Binder substitutions against the cytochrome c subunit of a cbb3-type oxidase

The target is the cytochrome c subunit of the cbb3-type cytochrome oxidase from a member of the Gemmatimonadaceae. The surface addressed here poses a mixed chemical problem. Most of it is loop, where a small greasy patch of valine and proline sits among several glutamates. A binder has to cover the patch without stranding polar groups against it, and has to answer the negative charge around it. The binder is a minibinder of 92 residues that meets this surface with two helices, the third and fourth. No binding measurement supports anything below: the structures and the outcomes alike were computed.

Target sequence: MNARVALVALGTALAATSASAQAPSDGKKIFGATCAACHQATGEGVPEKYPPLAGSEWVTGDEGRLVRVILHGLQGDVEVEGETFNGAMPAWGPTLSDPDIAAVATYIRASFGNKAAPVSTATVTQIRAATKSRATPWTAQELAQVLQVKK

Starting binder sequence: MAERLDELERGLREYGVTDDEIDSARAEVRREHPDAEPDEERAATAKLVLKRRAKAMYSGQPVTMPVGELEELWVQARRLLREAREARAARQ

Computed backbone of the complex, before any changes:
Amino acid sequence: MNARVALVALGTALAATSASAQAPSDGKKIFGATCAACHQATGEGVPEKYPPLAGSEWVTGDEGRLVRVILHGLQGDVEVEGETFNGAMPAWGPTLSDPDIAAVATYIRASFGNKAAPVSTATVTQIRAATKSRATPWTAQELAQVLQVKK
Amino acid sequence: MAERLDELERGLREYGVTDDEIDSARAEVRREHPDAEPDEERAATAKLVLKRRAKAMYSGQPVTMPVGELEELWVQARRLLREAREARAARQ
């Protein structure tokens, strides 16, 4: 008669909290409104202009690097899958909220054949706060150095 | 895979890609990726031809391939290359 309650539900709630911070349908809509003009709906990019997101180590690698790129942009020479791109990706931090950035980052990490873990809003919030003094787009070298020091 | 690689290569030639362009790209692919299997080599060769054509186009050189067709073939080449590499990884 007495239900043995809810201890399993606490563990499930932690998993649900991570999943509920990620809104996949919103991430696709945000991607279409912001990223797709350059990276294309297929995520394949444009040769010599816009790098691919499909199969990109920048997408499926360190989530904090991806979040930094979305927040502040990326400039200078960037290597993606052995190919060099040199262009400017705009900063989206002023335009997109932390939940929006988490949603779009999660979308691209799980789309185009990519299979990487979701990005939480909390991670975006922490990184935005930690980088609020940055006024310029990242370079690949700066990001490698920042992630090395952070560790 | 063979049929889609044939279609990709036919598409390249339809828009004026020459045997010399293909042979040059294949030689570079073989140097850069000596362990590439035949399907991987074909897809990587097509991708390199398209990259060279895009580079010429964006530097202002006349290219006989319309930009839309270049982008469509690029998507095909990238998908086939990824599939060929995944197929090799699954056998290892």

In the starting model, helix 3 of the binder placed Lys47 in a salt bridge with the target's Glu83, set Lys51 and Lys55 against Glu48, rested Ala54 on Pro47, and laid Tyr58 over Val46, Glu48 and Lys49. From helix 4, Leu70 and Trp74 covered the target's Pro47, Glu71 lay against Val46, and Val75 touched Glu44. The Trp74 side chain also hydrogen-bonded to the backbone of Glu44. Arg78 formed salt bridges with Glu44 and Glu81, and Arg82 formed another with Glu44. This design was the first reference.

The first mutant carried p.Ala54Lys, which in the binder was expected to lower affinity for the target. Ala54 was a small residue on helix 3, resting on the target's Pro47. The model could not place the lysine mutant reliably, so its new contacts are unknown. A long, charged chain probably suited the space beside a proline poorly. The starting design remained the reference.

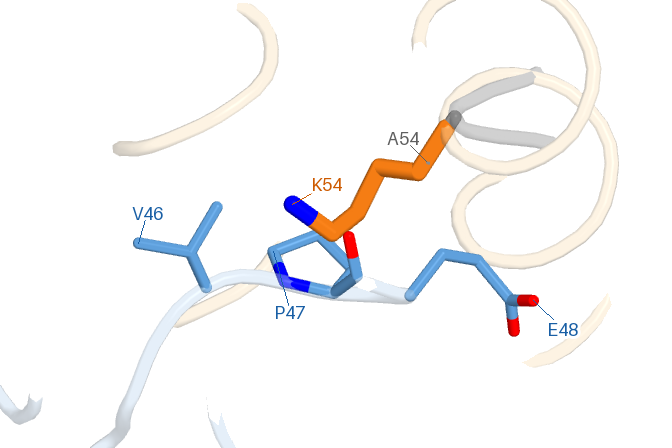
Close-up of p.Ala54Lys laid onto the earlier design's pose, with the old side chain in gray, the new one in orange, and the target's Val46, Pro47 and Glu48 in blue. Each close-up shows one of several predicted models, with close polar atoms joined by dashes; the text follows the consensus of the predictions, so the two can differ.

The next mutant tested helix 4. Under p.Arg79Tyr, predicted affinity for the target went down. Arg79 had only grazed the target's Thr42 and Glu44, at the margin of the interface. No trustworthy placement came back for the tyrosine. One plausible reason is the loss of a positive charge near Glu44. The reference did not change.

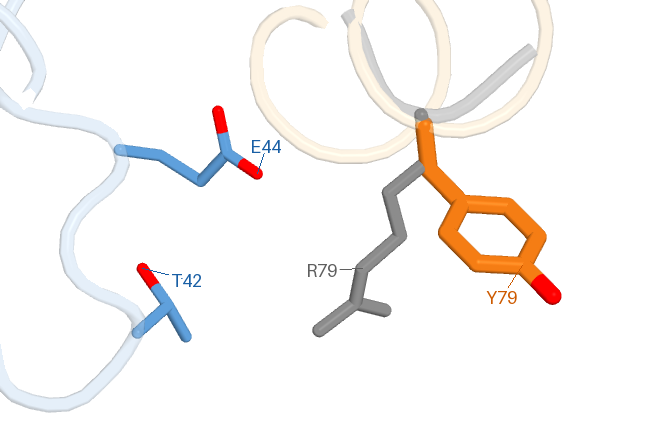
Close-up of p.Arg79Tyr, with the target's Thr42 and Glu44.

With p.Lys55Leu acquired by the binder, the complex with the target was predicted to be less stable. Lys55, on helix 3, had lain along the target's Glu48. Leucine can still offer carbon to a neighbor but has no charge to set against a glutamate, which may explain the result. The predicted pose was too uncertain to show what the leucine touched, and the substitution was dropped.

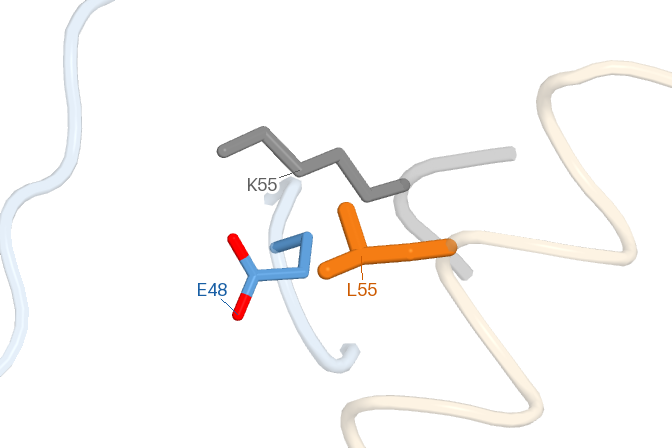
Close-up of p.Lys55Leu, with the target's Glu48.

p.Glu71Leu in the binder was expected to raise affinity for the target. Residue 71, on helix 4, lay against the target's Val46 both before and after. The likely gain was in the match, a greasy side chain on a greasy one in place of a carboxylate. Nearby, the binder's Tyr58 gave up its contact with Val46 and formed a side-chain hydrogen bond to the backbone of Pro47, while Arg78 now also lay against Glu44. The mutant became the reference, carrying Leu71 forward.

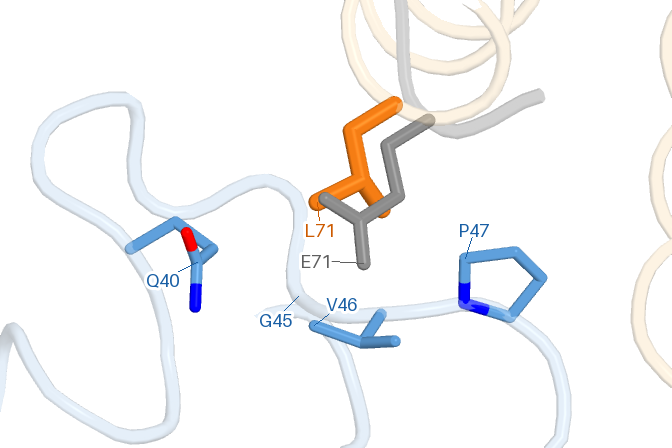
Close-up of p.Glu71Leu, with the target's Gln40, Gly45, Val46 and Pro47.

Under p.Arg82Gln, predicted affinity for the target went down sharply. Arg82, on helix 4, had made a salt bridge with the target's Glu44. Glutamine is polar but neutral, so it could not replace that pairing, and this is the probable cause. The mutant's own pose was unreliable. The reference kept Arg82.

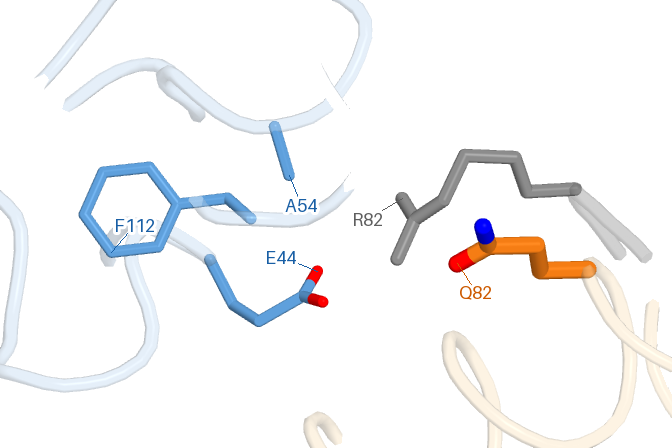
Close-up of p.Arg82Gln, with the target's Glu44, Ala54 and Phe112.

With p.Val67Met acquired by the binder, the complex with the target was predicted to be more stable. Residue 67 sits on helix 4 but had no lasting contact with the target, as valine or as methionine, and no other contact changed. The interface therefore does not explain the gain. Met67 joined Leu71 in the reference.

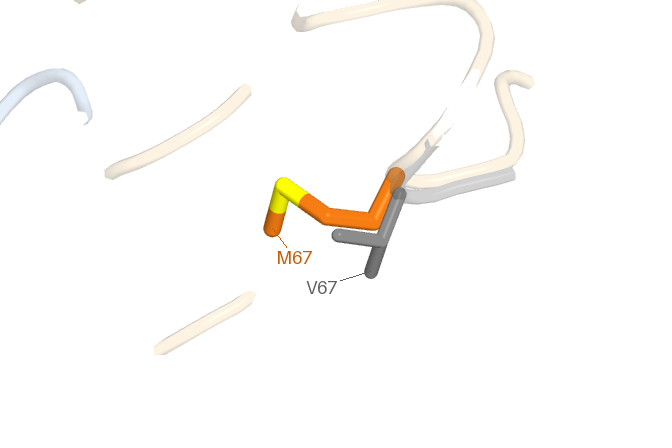
Close-up of p.Val67Met, where no target residue is close enough to be drawn.

p.Trp74Arg in the binder was expected to lower affinity for the target by a large margin. Trp74, on helix 4, had covered the target's Pro47 and hydrogen-bonded through its side chain to the backbone of Glu44. Arginine brings a charge that might have suited the glutamate, but it lacks the broad aromatic face that suits a proline, a likely reason for the loss. Its pose was not dependable. Trp74 stayed.

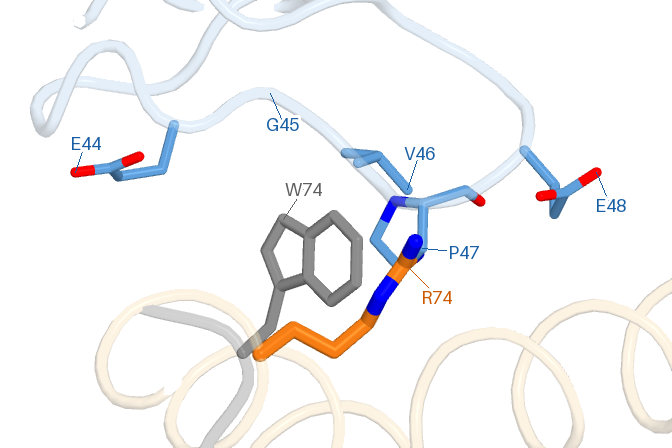
Close-up of p.Trp74Arg laid onto the earlier design's pose, with the target's Glu44, Gly45, Val46, Pro47 and Glu48.

Under p.Ala54Leu/p.Tyr58Arg, predicted affinity for the target went down heavily. Both residues are on helix 3. Ala54 had rested on Pro47, while Tyr58 had touched Glu48 and Lys49 and hydrogen-bonded to the backbone of Pro47. The new arginine would have sat near the target's Lys49, where like charges repel, but the two substitutions came together and the blame cannot be divided. No firm pose emerged, and neither was kept.

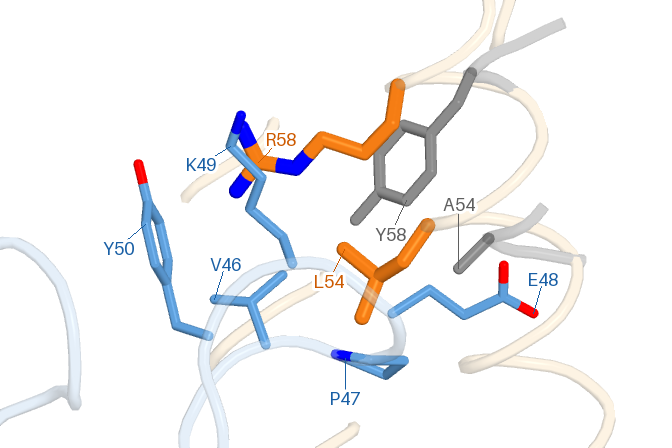
Close-up of p.Ala54Leu/p.Tyr58Arg, with the target's Val46, Pro47, Glu48, Lys49 and Tyr50.

With p.Lys55Gln/p.Arg82Lys acquired by the binder, the complex with the target was predicted to be far less stable. Lys55 had lain on the target's Glu48, and Arg82 had bridged to Glu44. The first change removed a charge, while the second kept one on a different side chain. The pair does not show which mattered more, and the model gave no reliable view of either new residue. The reference stood.

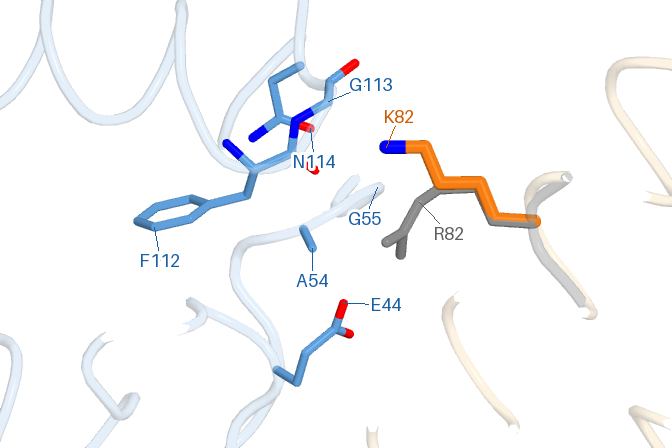
Close-up of p.Arg82Lys laid onto the earlier design's pose, with the target's Glu44, Ala54, Gly55, Phe112, Gly113 and Asn114.

p.Tyr58Phe/p.Glu83Ala in the binder was expected to raise affinity for the target. Phe58 lost the hydrogen bond to the backbone of Pro47 but regained contact with Val46, while keeping Glu48 and Lys49. Its purely greasy ring may suit the valine better. The binder's residue 83, on helix 4, had no lasting contact with the target before or after, though removing its negative charge could also have helped near so many glutamates. The credit remains shared. Both substitutions entered the reference.

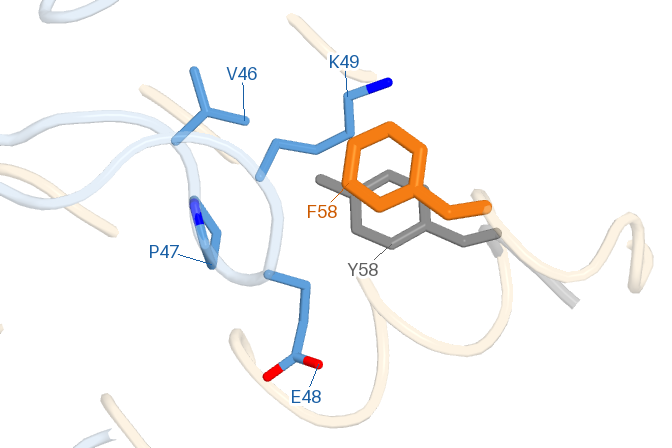
Close-up of p.Tyr58Phe, with the target's Val46, Pro47, Glu48 and Lys49.

Under p.Lys51Tyr/p.Arg82His, predicted affinity for the target went down by a wide margin. Lys51, on helix 3, had lain against the target's Glu48, and Arg82 had held its salt bridge with Glu44. The mutant gave up a lysine and an arginine facing two glutamates, which probably hurt, although the share of each is unknown. Its pose could not be trusted, and the reference was unchanged.

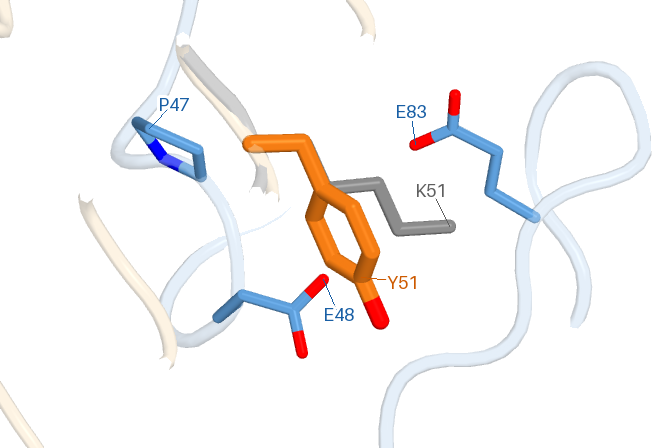
Close-up of p.Lys51Tyr laid onto the earlier design's pose, with the target's Pro47, Glu48 and Glu83.

With p.Arg53Tyr acquired by the binder, the complex with the target was predicted to be about as stable as before. Residue 53 is on helix 3 but made no lasting contact with the target in either form, which fits the small effect. The substitution was not carried forward.

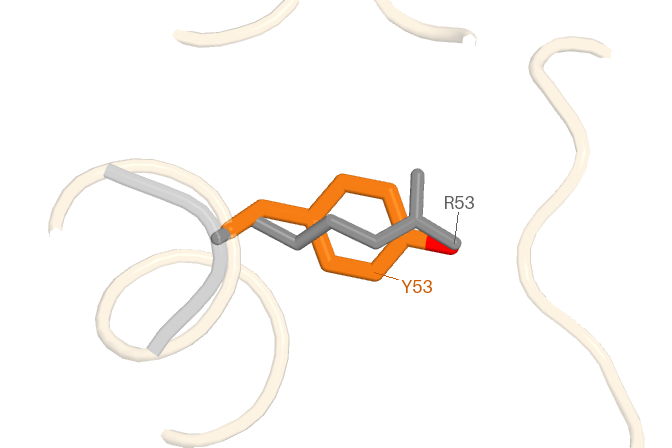
Close-up of p.Arg53Tyr, where no target residue is close enough to be drawn.

p.Leu71Glu in the binder was expected to lower affinity for the target greatly. This single substitution restored the starting residue within the improved design. Leu71 had lain against Val46; the glutamate made only marginal contact with Val46 and Gln40. A carboxylate gains little from a valine, the same inference drawn when leucine first arrived. Leu71 was retained.

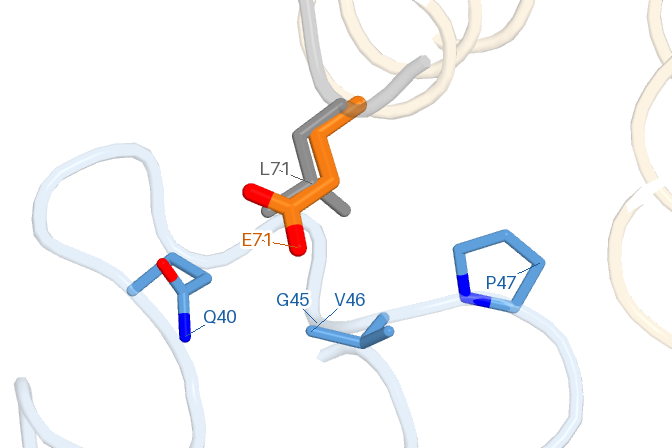
Close-up of p.Leu71Glu, with the target's Gln40, Gly45, Val46 and Pro47.

Under p.Arg78Gly, predicted affinity for the target went down severely. Arg78, on helix 4, had bridged to Glu44 and Glu81, lain against Glu44 and Pro52, and hydrogen-bonded to the backbone of Ala54. Glycine, with no side chain to do any of this, merely brushed Glu44. The binder's Arg82 picked up a salt bridge with Glu81 and a contact with Ala54, but Lys47 lost its bridge to the target's Glu83. The compensation was evidently too small, and Arg78 remained.

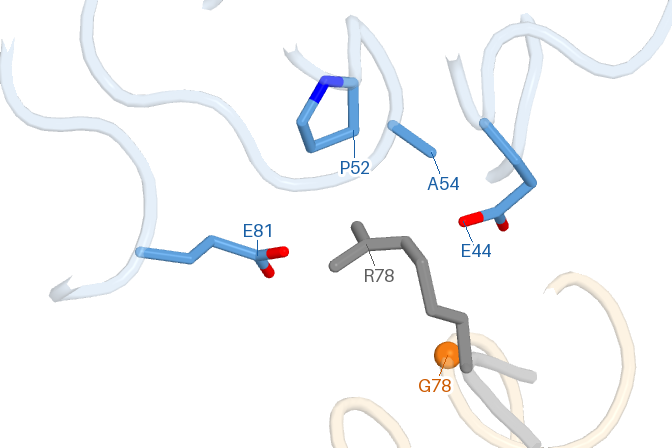
Close-up of p.Arg78Gly, with the target's Glu44, Pro52, Ala54 and Glu81.

With p.Phe58Tyr/p.Trp74Thr acquired by the binder, the complex with the target was predicted to be far less stable. Phe58 had covered Val46, Glu48 and Lys49, while Trp74 had lain on Glu44 and Pro47 and hydrogen-bonded to the backbone of Glu44. Tyrosine had served at position 58 in earlier references, so losing the large aromatic at 74 is the likelier cause, though the pair does not prove it. The pose was uncertain, and neither change was kept.

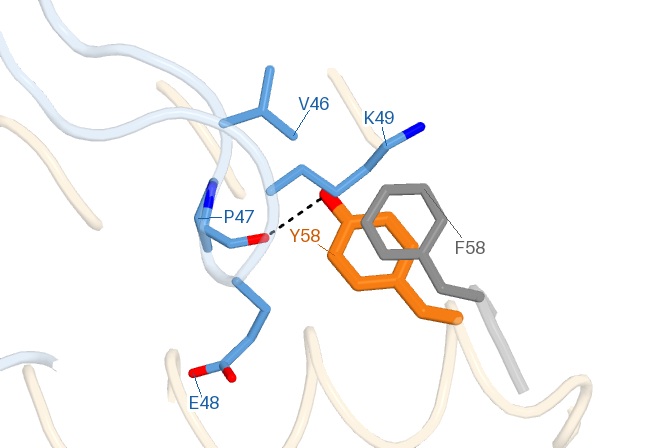
Close-up of p.Phe58Tyr, with the target's Val46, Pro47, Glu48 and Lys49.

p.Met1Ser/p.Ala2Ser in the binder was expected to raise affinity for the target. These residues lie at the start of the chain, in a loop and the beginning of helix 1, and neither touched the target before or after. The only recorded change was that Trp74 no longer lay against Glu44, which does not account for a gain. Both serines were carried forward in the new reference.

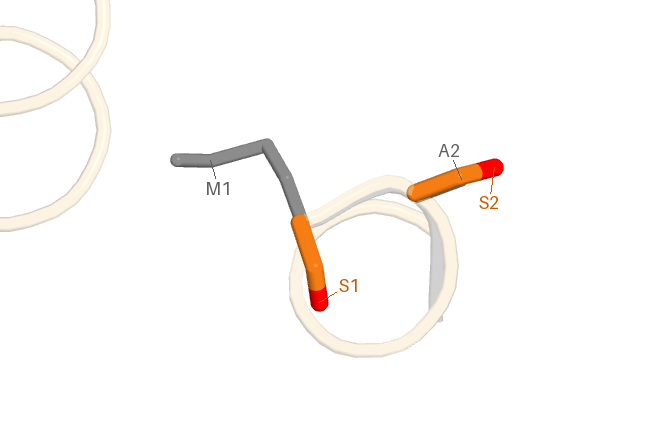
Close-up of p.Met1Ser/p.Ala2Ser, where no target residue is close enough to be drawn.

Under p.Lys51Ala/p.Trp74Asp, predicted affinity for the target went down very strongly. Lys51 had both lain against Glu48 and formed a salt bridge with it, and Trp74 had covered Pro47 and hydrogen-bonded to the backbone of Glu44. The mutant lost a positive charge and gained a negative one on an acidic surface, a probable handicap, though the two effects cannot be separated. No pose was secure enough to interpret. The reference held.

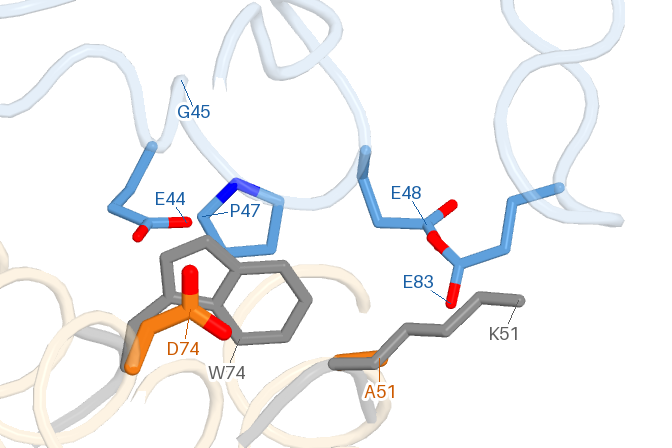
Close-up of p.Lys51Ala/p.Trp74Asp laid onto the earlier design's pose, with the target's Glu44, Gly45, Pro47, Glu48 and Glu83.

With p.Leu71Tyr/p.Arg79His acquired by the binder, the complex with the target was predicted to be far less stable. Leu71 had lain on Val46, and Arg79 had skimmed Thr42 and Glu44. Tyrosine is bulkier and more polar than leucine, which may have suited the valine less well, but the histidine changed at the same time. With no reliable pose, the contacts cannot settle the matter.

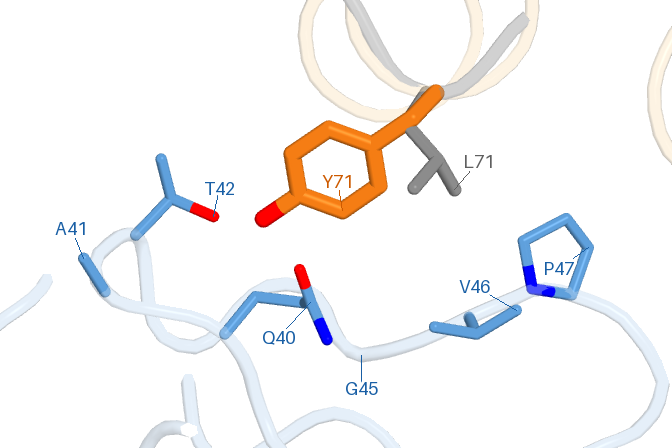
Close-up of p.Leu71Tyr laid onto the earlier design's pose, with the target's Gln40, Ala41, Thr42, Gly45, Val46 and Pro47.

The best design overall was therefore the one with Ser1, Ser2, Phe58, Met67, Leu71 and Ala83, predicted to bind far better than the starting binder, through an interface modelled with confidence.

Final binder sequence: SSERLDELERGLREYGVTDDEIDSARAEVRREHPDAEPDEERAATAKLVLKRRAKAMFSGQPVTMPMGELLELWVQARRLLRAAREARAARQ

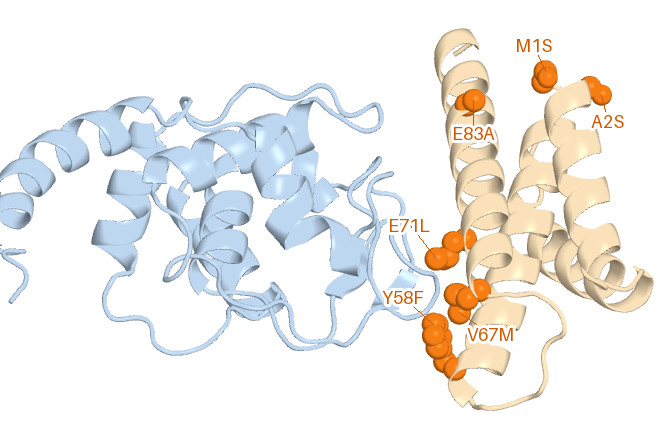
The whole final complex, with the target in pale blue, the binder in pale orange, and the side chains that differ from the start as orange spheres.

Taken together, the predictions favor a binder that covers the target's Val46 and Pro47 with greasy side chains and surrounds them with positive charge. Position 71 wants leucine: glutamate was worse in both directions of the test, and tyrosine failed in company with another change. Position 74 wants tryptophan; arginine alone was costly, and threonine and aspartate fared no better in pairs. Position 58 appears to want an aromatic, with phenylalanine favored over tyrosine only as part of a pair. Position 54 is best left as alanine, since lysine alone did worse and leucine failed alongside a second substitution.

Against the target's glutamates, arginine is favored at 78 and 82, where glycine and glutamine respectively were very costly as single changes. Lysine and histidine at 82 were tried only in pairs, so their own cost is unsettled. Lysine is favored at 55 and arginine at 79, each supported by one single substitution. Lysine at 51 looks useful, but was never tested alone. Lys47, Leu70 and Val75 also make contacts, yet were never varied.

What to avoid, on this evidence, is a carboxylate against Val46 or the loss of positive charge facing Glu44 and Glu48. Away from the interface, position 53 tolerated a change, while Met67 and the two serines at the start of the chain came with gains that the contacts leave unexplained. They are worth keeping in this design, but they offer no general rule.